Researcher: What is the target here? I have it as a chagasin-domain protein of the proteinase inhibitor I42 family, from Eubacteriales, possibly one domain of a longer protein. Families of this kind are known for inhibiting cysteine proteases.
Target sequence: MINYVFVNDLIEIQLEEPPNNRKWELDLPRGFQTIKGSYNPNGYTLIRKWVIQPLVPGEFTIYCYYRQLCCGNPIVETRAYRIIVQ
The binder is a 92-residue minibinder.
Starting design: GNYSETLLASHEGFSIYEIEKNGKKFLKAIMEPPGAGIYAIDKNFFKDQSKEFLEVFKDKFSEEQKEEIVKAFEKAAKEFYKENGLKYEENQ

Co-folded model of the target and the binder:
Amino acid sequence: MINYVFVNDLIEIQLEEPPNNRKWELDLPRGFQTIKGSYNPNGYTLIRKWVIQPLVPGEFTIYCYYRQLCCGNPIVETRAYRIIVQ
Amino acid sequence: GNYSETLLASHEGFSIYEIEKNGKKFLKAIMEPPGAGIYAIDKNFFKDQSKEFLEVFKDKFSEEQKEEIVKAFEKAAKEFYKENGLKYEENQ
């Protein structure tokens, strides 16, 4: 899916992160800033959140890596979000 | 004590609750997007979401409640911007 936004719009990323010794990592491209990150309950699970903001127009892919916190920290899942900033 | 919350309706990551506190009732909007994803939040996001919410539930709420729901979404917008260290500016 391609997400369309304007420069300075806010973008919220939400990812399910149960307490299972795994953590999401945000790989933010240049031209974005992180406004805030949090880790909060949502019903019966915990949600990793980031609010980010594009600062320049362009075409970007935001990668989130789900890593096991032991055993060499292998990536066990990758999410990719295609964003066009206008 | 004299505090209760009743879910009245939910749509697309927004829920309207009736809050009763010390015998007074008011409506509160809570933003909890439904599950994992990426969500663009532009300056009109909360206003547009309130309009869609009211259209979906047009037959559920009185006109007085509809006006209160609009105000509840506006308050949720202000809280979102404040929580993120940002100013809530024109066209809110």
Where does it sit?

Modeller: Mostly on the target's strands. The site centres on Leu10 to Glu16, with Asn3 to Val5, Ile35, Lys36, Ser38, Ile47, Val51, Arg79, Tyr81 and Ile83 around it, and Asp9 and Thr45 in loops. Binder strand 4 pairs with the target through backbone hydrogen bonds: Gly37 to Gln14, Tyr39 to Glu12 and Ile41 to Leu10. Binder Ile38 covers Ile11, Ile13, Tyr81 and Ile83, while helix 2 rests on Leu10, Ile35 and Val51. All of this, structures and binding effects alike, is computed; none of it has been measured.

Researcher: The first variant combines three substitutions: A36N in the loop before strand 4, A40V within the strand, and N84I on helix 2. What were the old residues doing?

Modeller: Ala36 only grazes Gln14, Leu15, Glu16 and Arg79, and Ala40 has slight contact with Val5 and Leu10. Asn84 lies against Ile35 and Val51. With all three changed, the modelled interaction gets much stronger, and this variant becomes the template.

Asn36 now touches Leu15 and Arg79, and its side chain hydrogen-bonds to the backbone of Glu16. Val40 covers Val5; Ile84 reaches Ile35, Lys36 and Val51. The backbone of binder Gly35 also gains a hydrogen bond to Gln14, though Glu83 loses its backbone bond to Lys36. Larger greasy side chains at 40 and 84 probably suit their greasy neighbours, but the three contributions can't be separated.

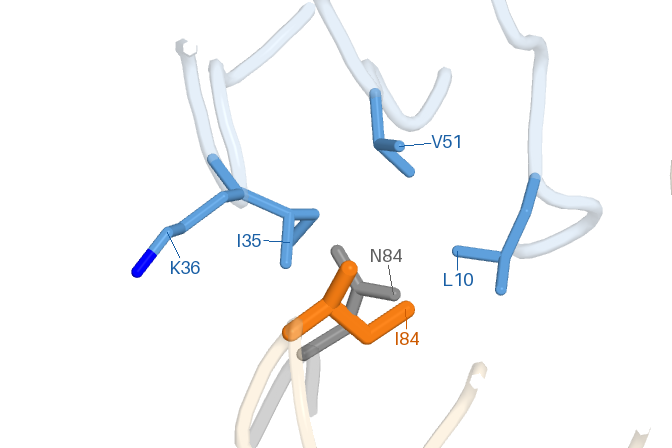
N84I on the binder, with the old side chain in gray, the new one in orange, and target residues Leu10, Ile35, Lys36 and Val51 in blue. The close-ups each come from a single predicted structure, whose polar contacts are dashed; the description keeps to bonds found in a majority of the models.

Researcher: Next, P34Y alone, in the same loop. Does Pro34 do much?

Modeller: It has only marginal contact with Gln14. The substitution leaves the modelled interaction about level, so the template stays. Tyr34 gains a hydrogen bond from its backbone to Gln14, while neighbouring Asn36 loses its contact with Leu15. The gain and the loss may roughly cancel.

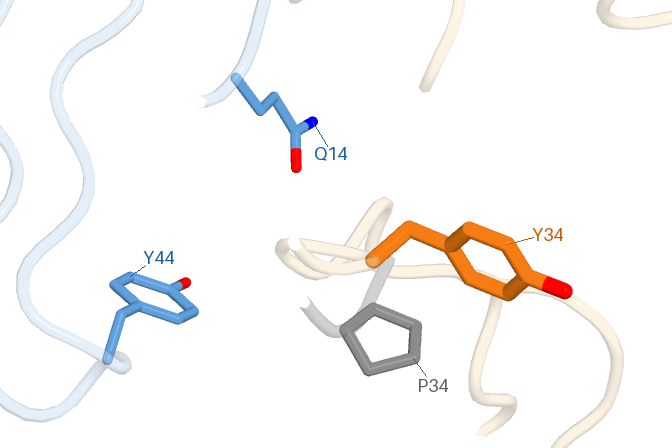
P34Y on the binder, beside target residues Gln14 and Tyr44.

Researcher: Then a triple: N36D, I41P and D42S. That covers the loop, the end of strand 4 and the residue just after it.

Modeller: In the template, Asn36 holds Leu15, Arg79 and the backbone of Glu16. Ile41 pairs with Leu10 through its backbone and covers it with its side chain; Asp42 merely approaches Asp9. The modelled interaction gets much weaker, and the template is unchanged.

The prediction doesn't settle on a trustworthy docked arrangement, so there are no new contacts to interpret. Proline generally fits poorly into a paired strand, which makes I41P a plausible culprit, but nothing here isolates it.

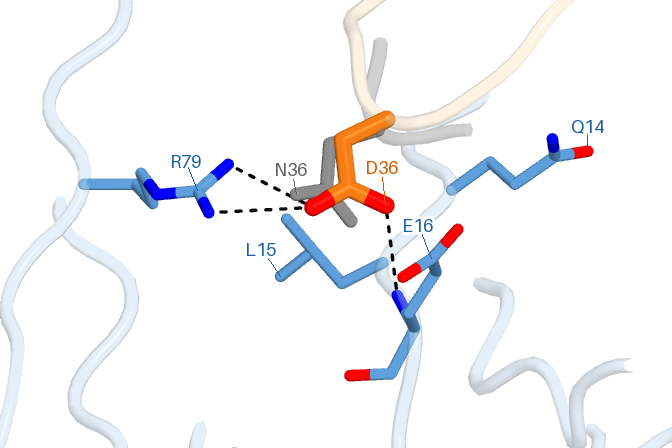
N36D on the binder, near target residues Gln14, Leu15, Glu16 and Arg79.

Researcher: What about P34Y again, now with G35N and I38N?

Modeller: Gly35 gives a backbone hydrogen bond to Gln14, and Ile38 sits over Ile11, Ile13 and Tyr81. Together the substitutions make the modelled interaction much weaker, so the template holds.

Tyr34 again bonds to Gln14 through its backbone, but Asn35 has no lasting contact with the target. Asn38 still meets Ile11 and Ile13 but not Tyr81, and Asn36 loses Leu15 and Arg79. Since P34Y alone was neutral, suspicion falls on the other two. A polar side chain at 38 probably suits that greasy patch poorly.

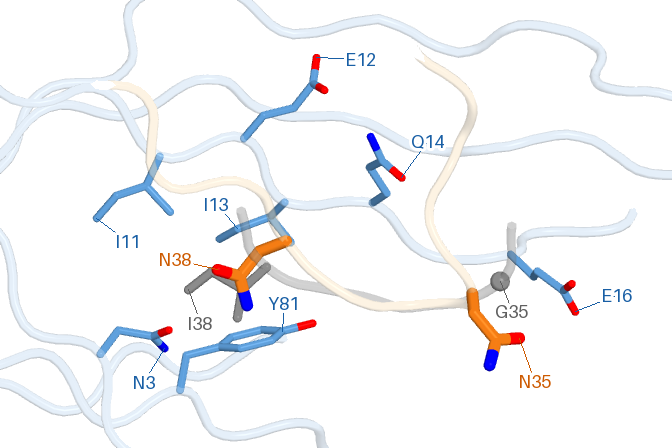
I38N and G35N on the binder, with target residues Asn3, Ile11, Glu12, Ile13, Gln14, Glu16 and Tyr81.

Researcher: Now three neighbours in strand 4: Y39W, V40T and I41D.

Modeller: Tyr39 pairs with Glu12 by backbone, Val40 lies on Val5, and Ile41 both pairs with and covers Leu10. The modelled interaction gets much weaker with this set, and the template stays as it was. Again the pose is too uncertain to read contacts from. I41D would put a negative charge where a greasy side chain met Leu10, a likely problem, though the other two changes could contribute.

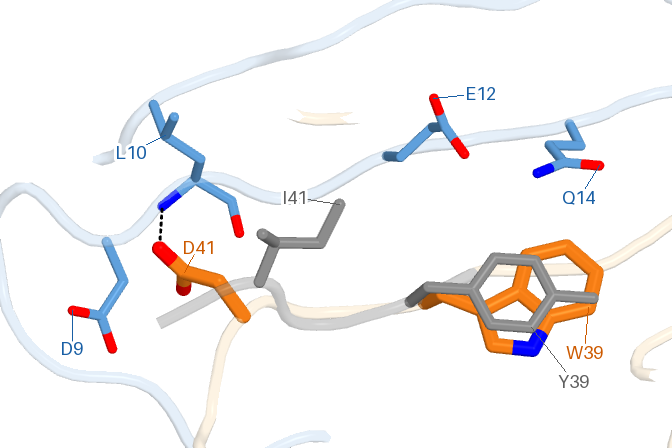
I41D and Y39W on the binder, with target residues Asp9, Leu10, Glu12 and Gln14.

Researcher: And P34N, D42G and F80H together? Phe80 is on helix 2.

Modeller: Phe80 rests on Val51; Pro34 and Asp42 have only slight contacts, with Gln14 and Asp9. This variant's modelled interaction is much weaker, so it isn't carried forward. No reliable docked arrangement emerges. Histidine is more polar than phenylalanine and may suit Val51 less well, but the blame can't be assigned.

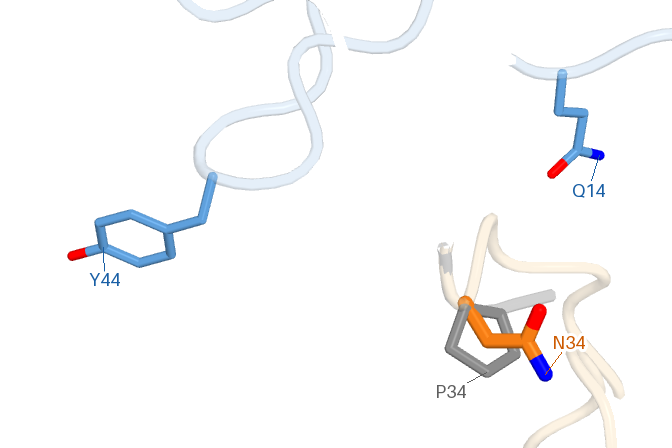
P34N on the binder, near target residues Gln14 and Tyr44.

Researcher: The next variant has N36L, I41N and I84F.

Modeller: Those positions hold Leu15, Arg79 and the Glu16 backbone (Asn36), Leu10 (Ile41), and Ile35, Lys36 and Val51 (Ile84). Changing all three leaves the modelled interaction much weaker; the template remains. The new contacts are too uncertain to describe. One likely cost is that leucine's side chain can't replace Asn36's hydrogen bond, but the other substitutions are equally open to suspicion.

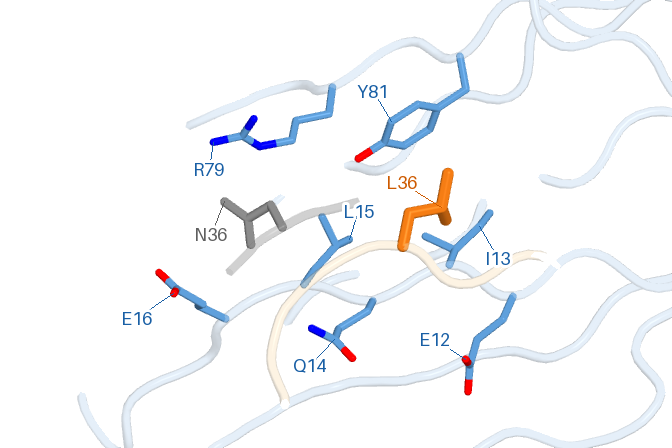
N36L, with the variant laid onto the earlier design's pose, near target residues Glu12, Ile13, Gln14, Leu15, Glu16, Arg79 and Tyr81.

Researcher: Can position 84 be tested alone? I84T would do that.

Modeller: It does. Ile84 spans Ile35, Lys36 and Val51, and with threonine there the modelled interaction gets weaker. The template keeps isoleucine.

Thr84 reaches only Ile35. Phe80 picks up Leu10, but Gly35 loses its backbone bond to Gln14. Threonine is smaller and more polar, which probably explains the poorer cover.

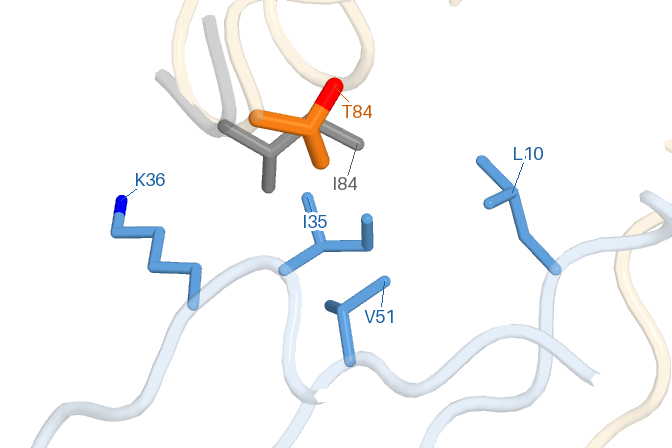
I84T on the binder, with target residues Leu10, Ile35, Lys36 and Val51.

Researcher: Moving to the loop before strand 4, what does E32F do?

Modeller: Glu32 has only a fleeting contact with the target's Tyr44. With phenylalanine, the modelled interaction gets stronger, and E32F joins the template. Phe32 lies against Glu12, and Phe80 now touches Leu10. The larger aromatic side chain may simply offer more contact surface than glutamate did.

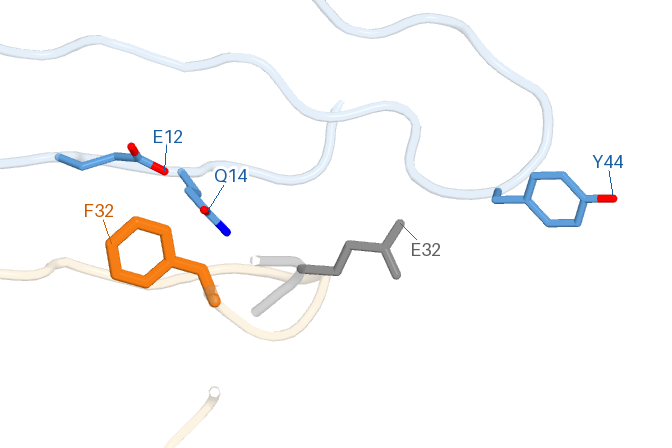
E32F on the binder, with target residues Glu12, Gln14 and Tyr44.

Researcher: From that template, D42P and Y81F are made together. One is just past strand 4, the other on helix 2.

Modeller: Binder Asp42 sits close to target Asp9, two negative charges side by side. Tyr81 lies on Leu10. The pair makes the modelled interaction stronger, and both substitutions are carried forward.

The contacts themselves don't grow: Pro42 just reaches Asp9, Phe81 only skims Leu10, and Phe80 lets go of Leu10. Removing the repulsion at Asp9 is the likeliest help, but Y81F isn't tested separately.

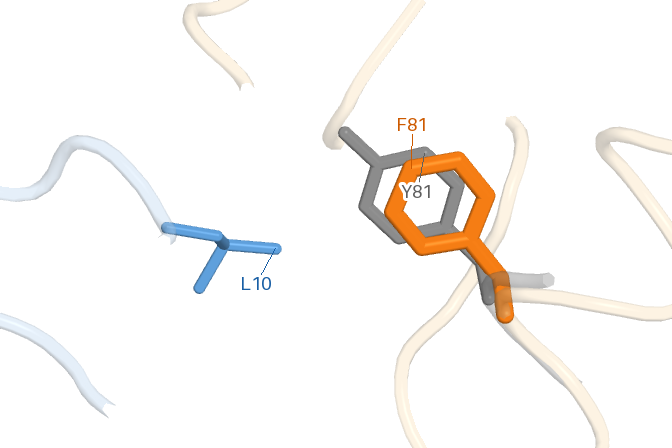
Y81F on the binder, beside target residue Leu10.

Researcher: What happens with two charged residues, G37E in strand 4 and I84R on the helix?

Modeller: Gly37 pairs with Gln14 by backbone, and Ile84 covers Ile35, Lys36 and Val51. The modelled interaction gets much weaker, so the template stands.

Yet new polar contacts do form. Glu37 keeps the backbone pairing, forms a salt bridge with Arg79, hydrogen-bonds to Tyr81 and touches Leu15. Arg84 forms a salt bridge with Glu12 but sits near the like-charged Lys49. Phe32 loses Glu12, and Asn36 loses Leu15. Replacing a greasy residue with a charged one at 84 probably costs more than the salt bridge returns, though G37E may share the blame.

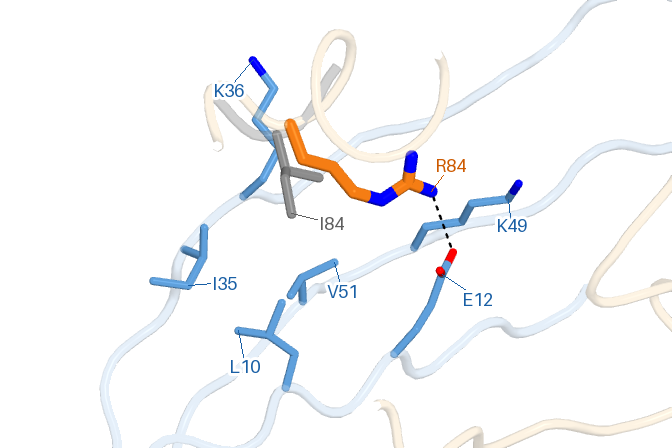
I84R on the binder, with target residues Leu10, Glu12, Ile35, Lys36, Lys49 and Val51.

Researcher: P33S next, by itself. What is Pro33 contributing?

Modeller: A hydrogen bond from its backbone to Gln14. The substitution makes the modelled interaction weaker, and proline stays in the template. Ser33 has only a faint contact with Gln14, and Phe32 no longer meets Glu12. Serine has a backbone too, so the contacts show what is lost but not why.

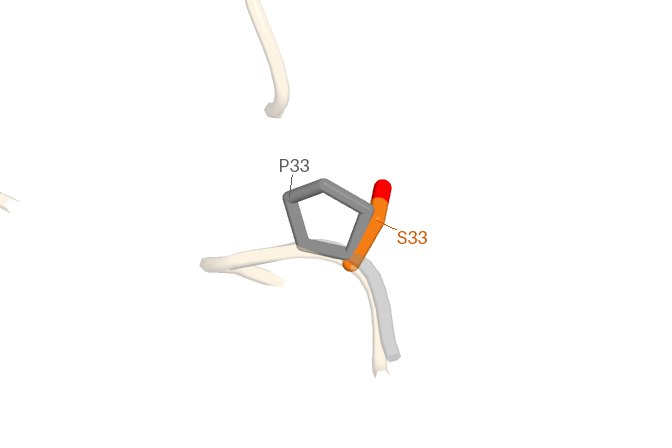
P33S on the binder, with no target residue close enough to be drawn.

Researcher: Then K28E, P33A and V40A as a set?

Modeller: Lys28, in strand 3, has no lasting contact with the target. Pro33 bonds to Gln14 through its backbone, and Val40 covers Val5. This set leaves the modelled interaction weaker; the template is kept.

Glu28 is equally idle. Ala33 scarcely meets Gln14, Ala40 has only slight contact with Val5 and Leu10, and Gly35 drops its bond to Gln14. Phe81 does settle on Leu10. Alanine is smaller than valine, so thinner cover at Val5 is a plausible part of the loss.

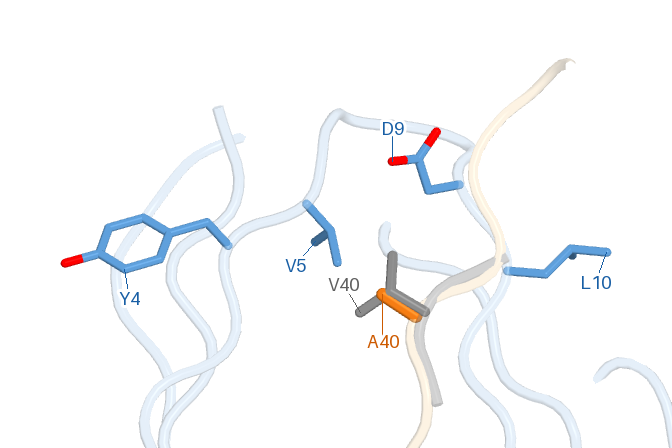
V40A on the binder, with target residues Tyr4, Val5, Asp9 and Leu10.

Researcher: What of F32E, N36D and P42D together?

Modeller: Phe32 touches Glu12; Asn36 holds Leu15, Glu16 and Arg79; Pro42 is only marginally in contact with Asp9. The modelled interaction gets weaker, and the template doesn't change.

Glu32 finds no lasting partner. Asp36 keeps the hydrogen bond to Glu16's backbone and gains a salt bridge with Arg79, but lies near Glu16's like charge. Asp42 is again near Asp9, where a negative charge is probably unwelcome.

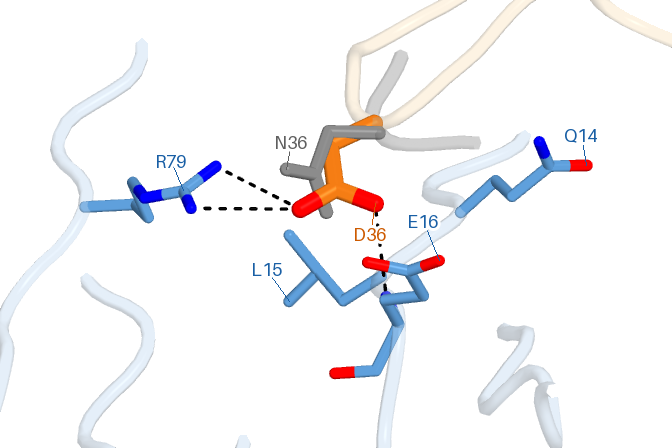
N36D on the binder, with target residues Gln14, Leu15, Glu16 and Arg79.

Researcher: And the same variant without N36D, so just F32E and P42D?

Modeller: The starting contacts are the same, Phe32 on Glu12 and Pro42 faintly at Asp9. Now the modelled interaction gets much weaker, and the template stays. Glu32 is again without a partner and Asp42 only grazes Asp9. Pro34 loses Thr45 and Tyr39 loses Gln14, while Phe81 gains Leu10. Asp36 seems to have softened the damage in the previous set, perhaps through its salt bridge.

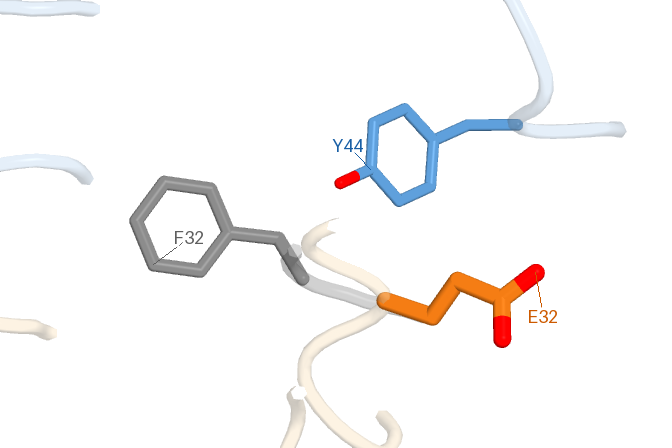
F32E, with the old binder laid onto the new pose, near target residue Tyr44.

Researcher: N36D also appears with I38L. How does that pair fare?

Modeller: Asn36 has the contacts already described, and Ile38 covers Asn3, Ile11, Ile13 and Tyr81. The modelled interaction is essentially unchanged, so the template is too. Asp36 keeps Leu15 and the Glu16 backbone bond, pairing with Arg79 while crowding Glu16's charge. Leu38 touches everything Ile38 did, as expected for side chains of similar size and greasiness.

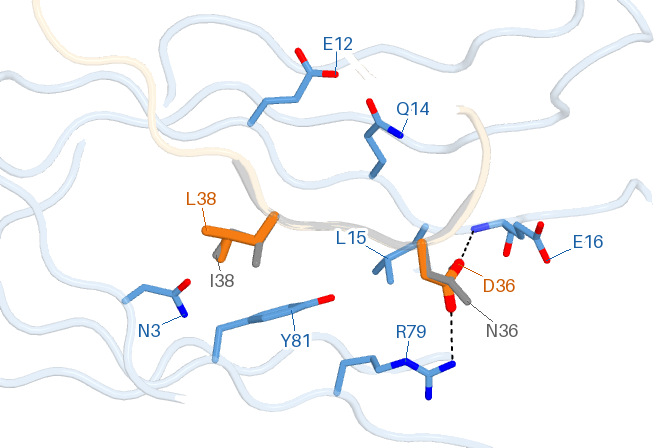
I38L and N36D on the binder, with target residues Asn3, Glu12, Gln14, Leu15, Glu16, Arg79 and Tyr81.

Researcher: F32E has so far come with company. What does it do alone?

Modeller: It removes Phe32's contact with Glu12, yet the modelled interaction stays about level. The template keeps phenylalanine. Glu32 has no steady partner, and contacts to Thr45, Asn3 and Gln14 elsewhere disappear, while Phe81 gains Leu10. That gain may offset some losses. It also points to P42D as the damaging part of the F32E and P42D pair.

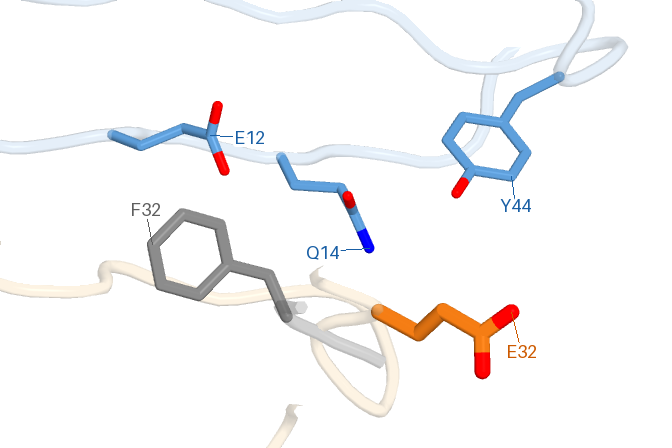
F32E on the binder, with target residues Glu12, Gln14 and Tyr44.

Researcher: On helix 2, what about E83D?

Modeller: Glu83 has slight contact with Lys36 and Ser38. The shorter acid makes no real difference to the modelled interaction, and the template is retained. Asp83 forms a salt bridge with Lys49, but Pro34 loses Thr45; the two may balance.

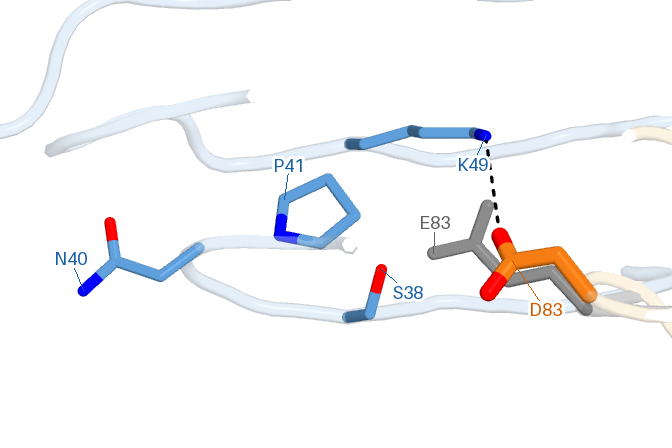
E83D on the binder, with target residues Ser38, Asn40, Pro41 and Lys49.

Researcher: Finally, Y39W with K43Y?

Modeller: Tyr39 pairs with Glu12 by backbone and touches Gln14; Lys43 barely reaches Asp9. The modelled interaction neither gains nor loses appreciably, so the template remains. Trp39 keeps the backbone pairing but gives up Gln14, and Tyr43 is as marginal as lysine was. The preserved pairing may be what matters most at 39.

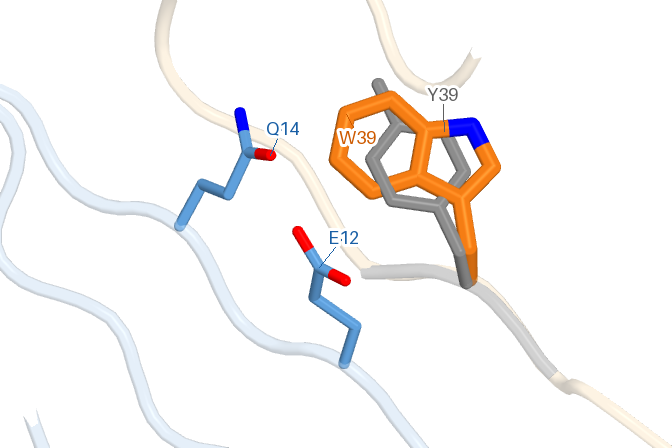
Y39W on the binder, with target residues Glu12 and Gln14.

Researcher: Which design comes out best overall?

Modeller: The template set by D42P and Y81F, which also carries E32F, A36N, A40V and N84I. Its modelled interaction is much stronger than the starting design's.
Final design: GNYSETLLASHEGFSIYEIEKNGKKFLKAIMFPPGNGIYVIPKNFFKDQSKEFLEVFKDKFSEEQKEEIVKAFEKAAKEFFKEIGLKYEENQ

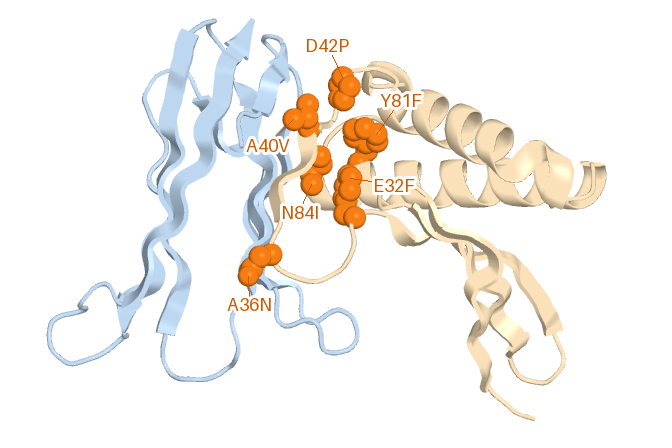
The whole final complex, with the target in pale blue, the binder in pale orange, and the side chains that differ from the start as orange spheres.

Researcher: What, then, does this target want from a binder?

Modeller: The predictions favor a strand that pairs with Leu10, Glu12 and Gln14, with greasy side chains on either side. At 38, isoleucine or leucine suits Ile11, Ile13 and Tyr81; asparagine appeared only in a much weaker group. Keep isoleucine at 41: proline, aspartate and asparagine all came in failing sets, though never alone. Valine at 40 is favored over alanine or threonine, with the same caution.

On the helix, 84 wants isoleucine. Threonine alone weakens the prediction, and the groups with phenylalanine or arginine do worse still. Phe80 is best left in place, on thinner evidence.

In the loop, keep Pro33, and keep Gly35 for its backbone bond to Gln14. Position 36 wants a side chain that can bond to Glu16's backbone: asparagine, or possibly aspartate, which also pairs with Arg79. Avoid an acid at 42, facing Asp9.

Other positions are more forgiving. Proline and tyrosine are level at 34, as are glutamate and aspartate at 83, and tryptophan is tolerated at 39. Phenylalanine at 32 helped earlier but made little difference in the final context, and the value of Phe81 remains unresolved.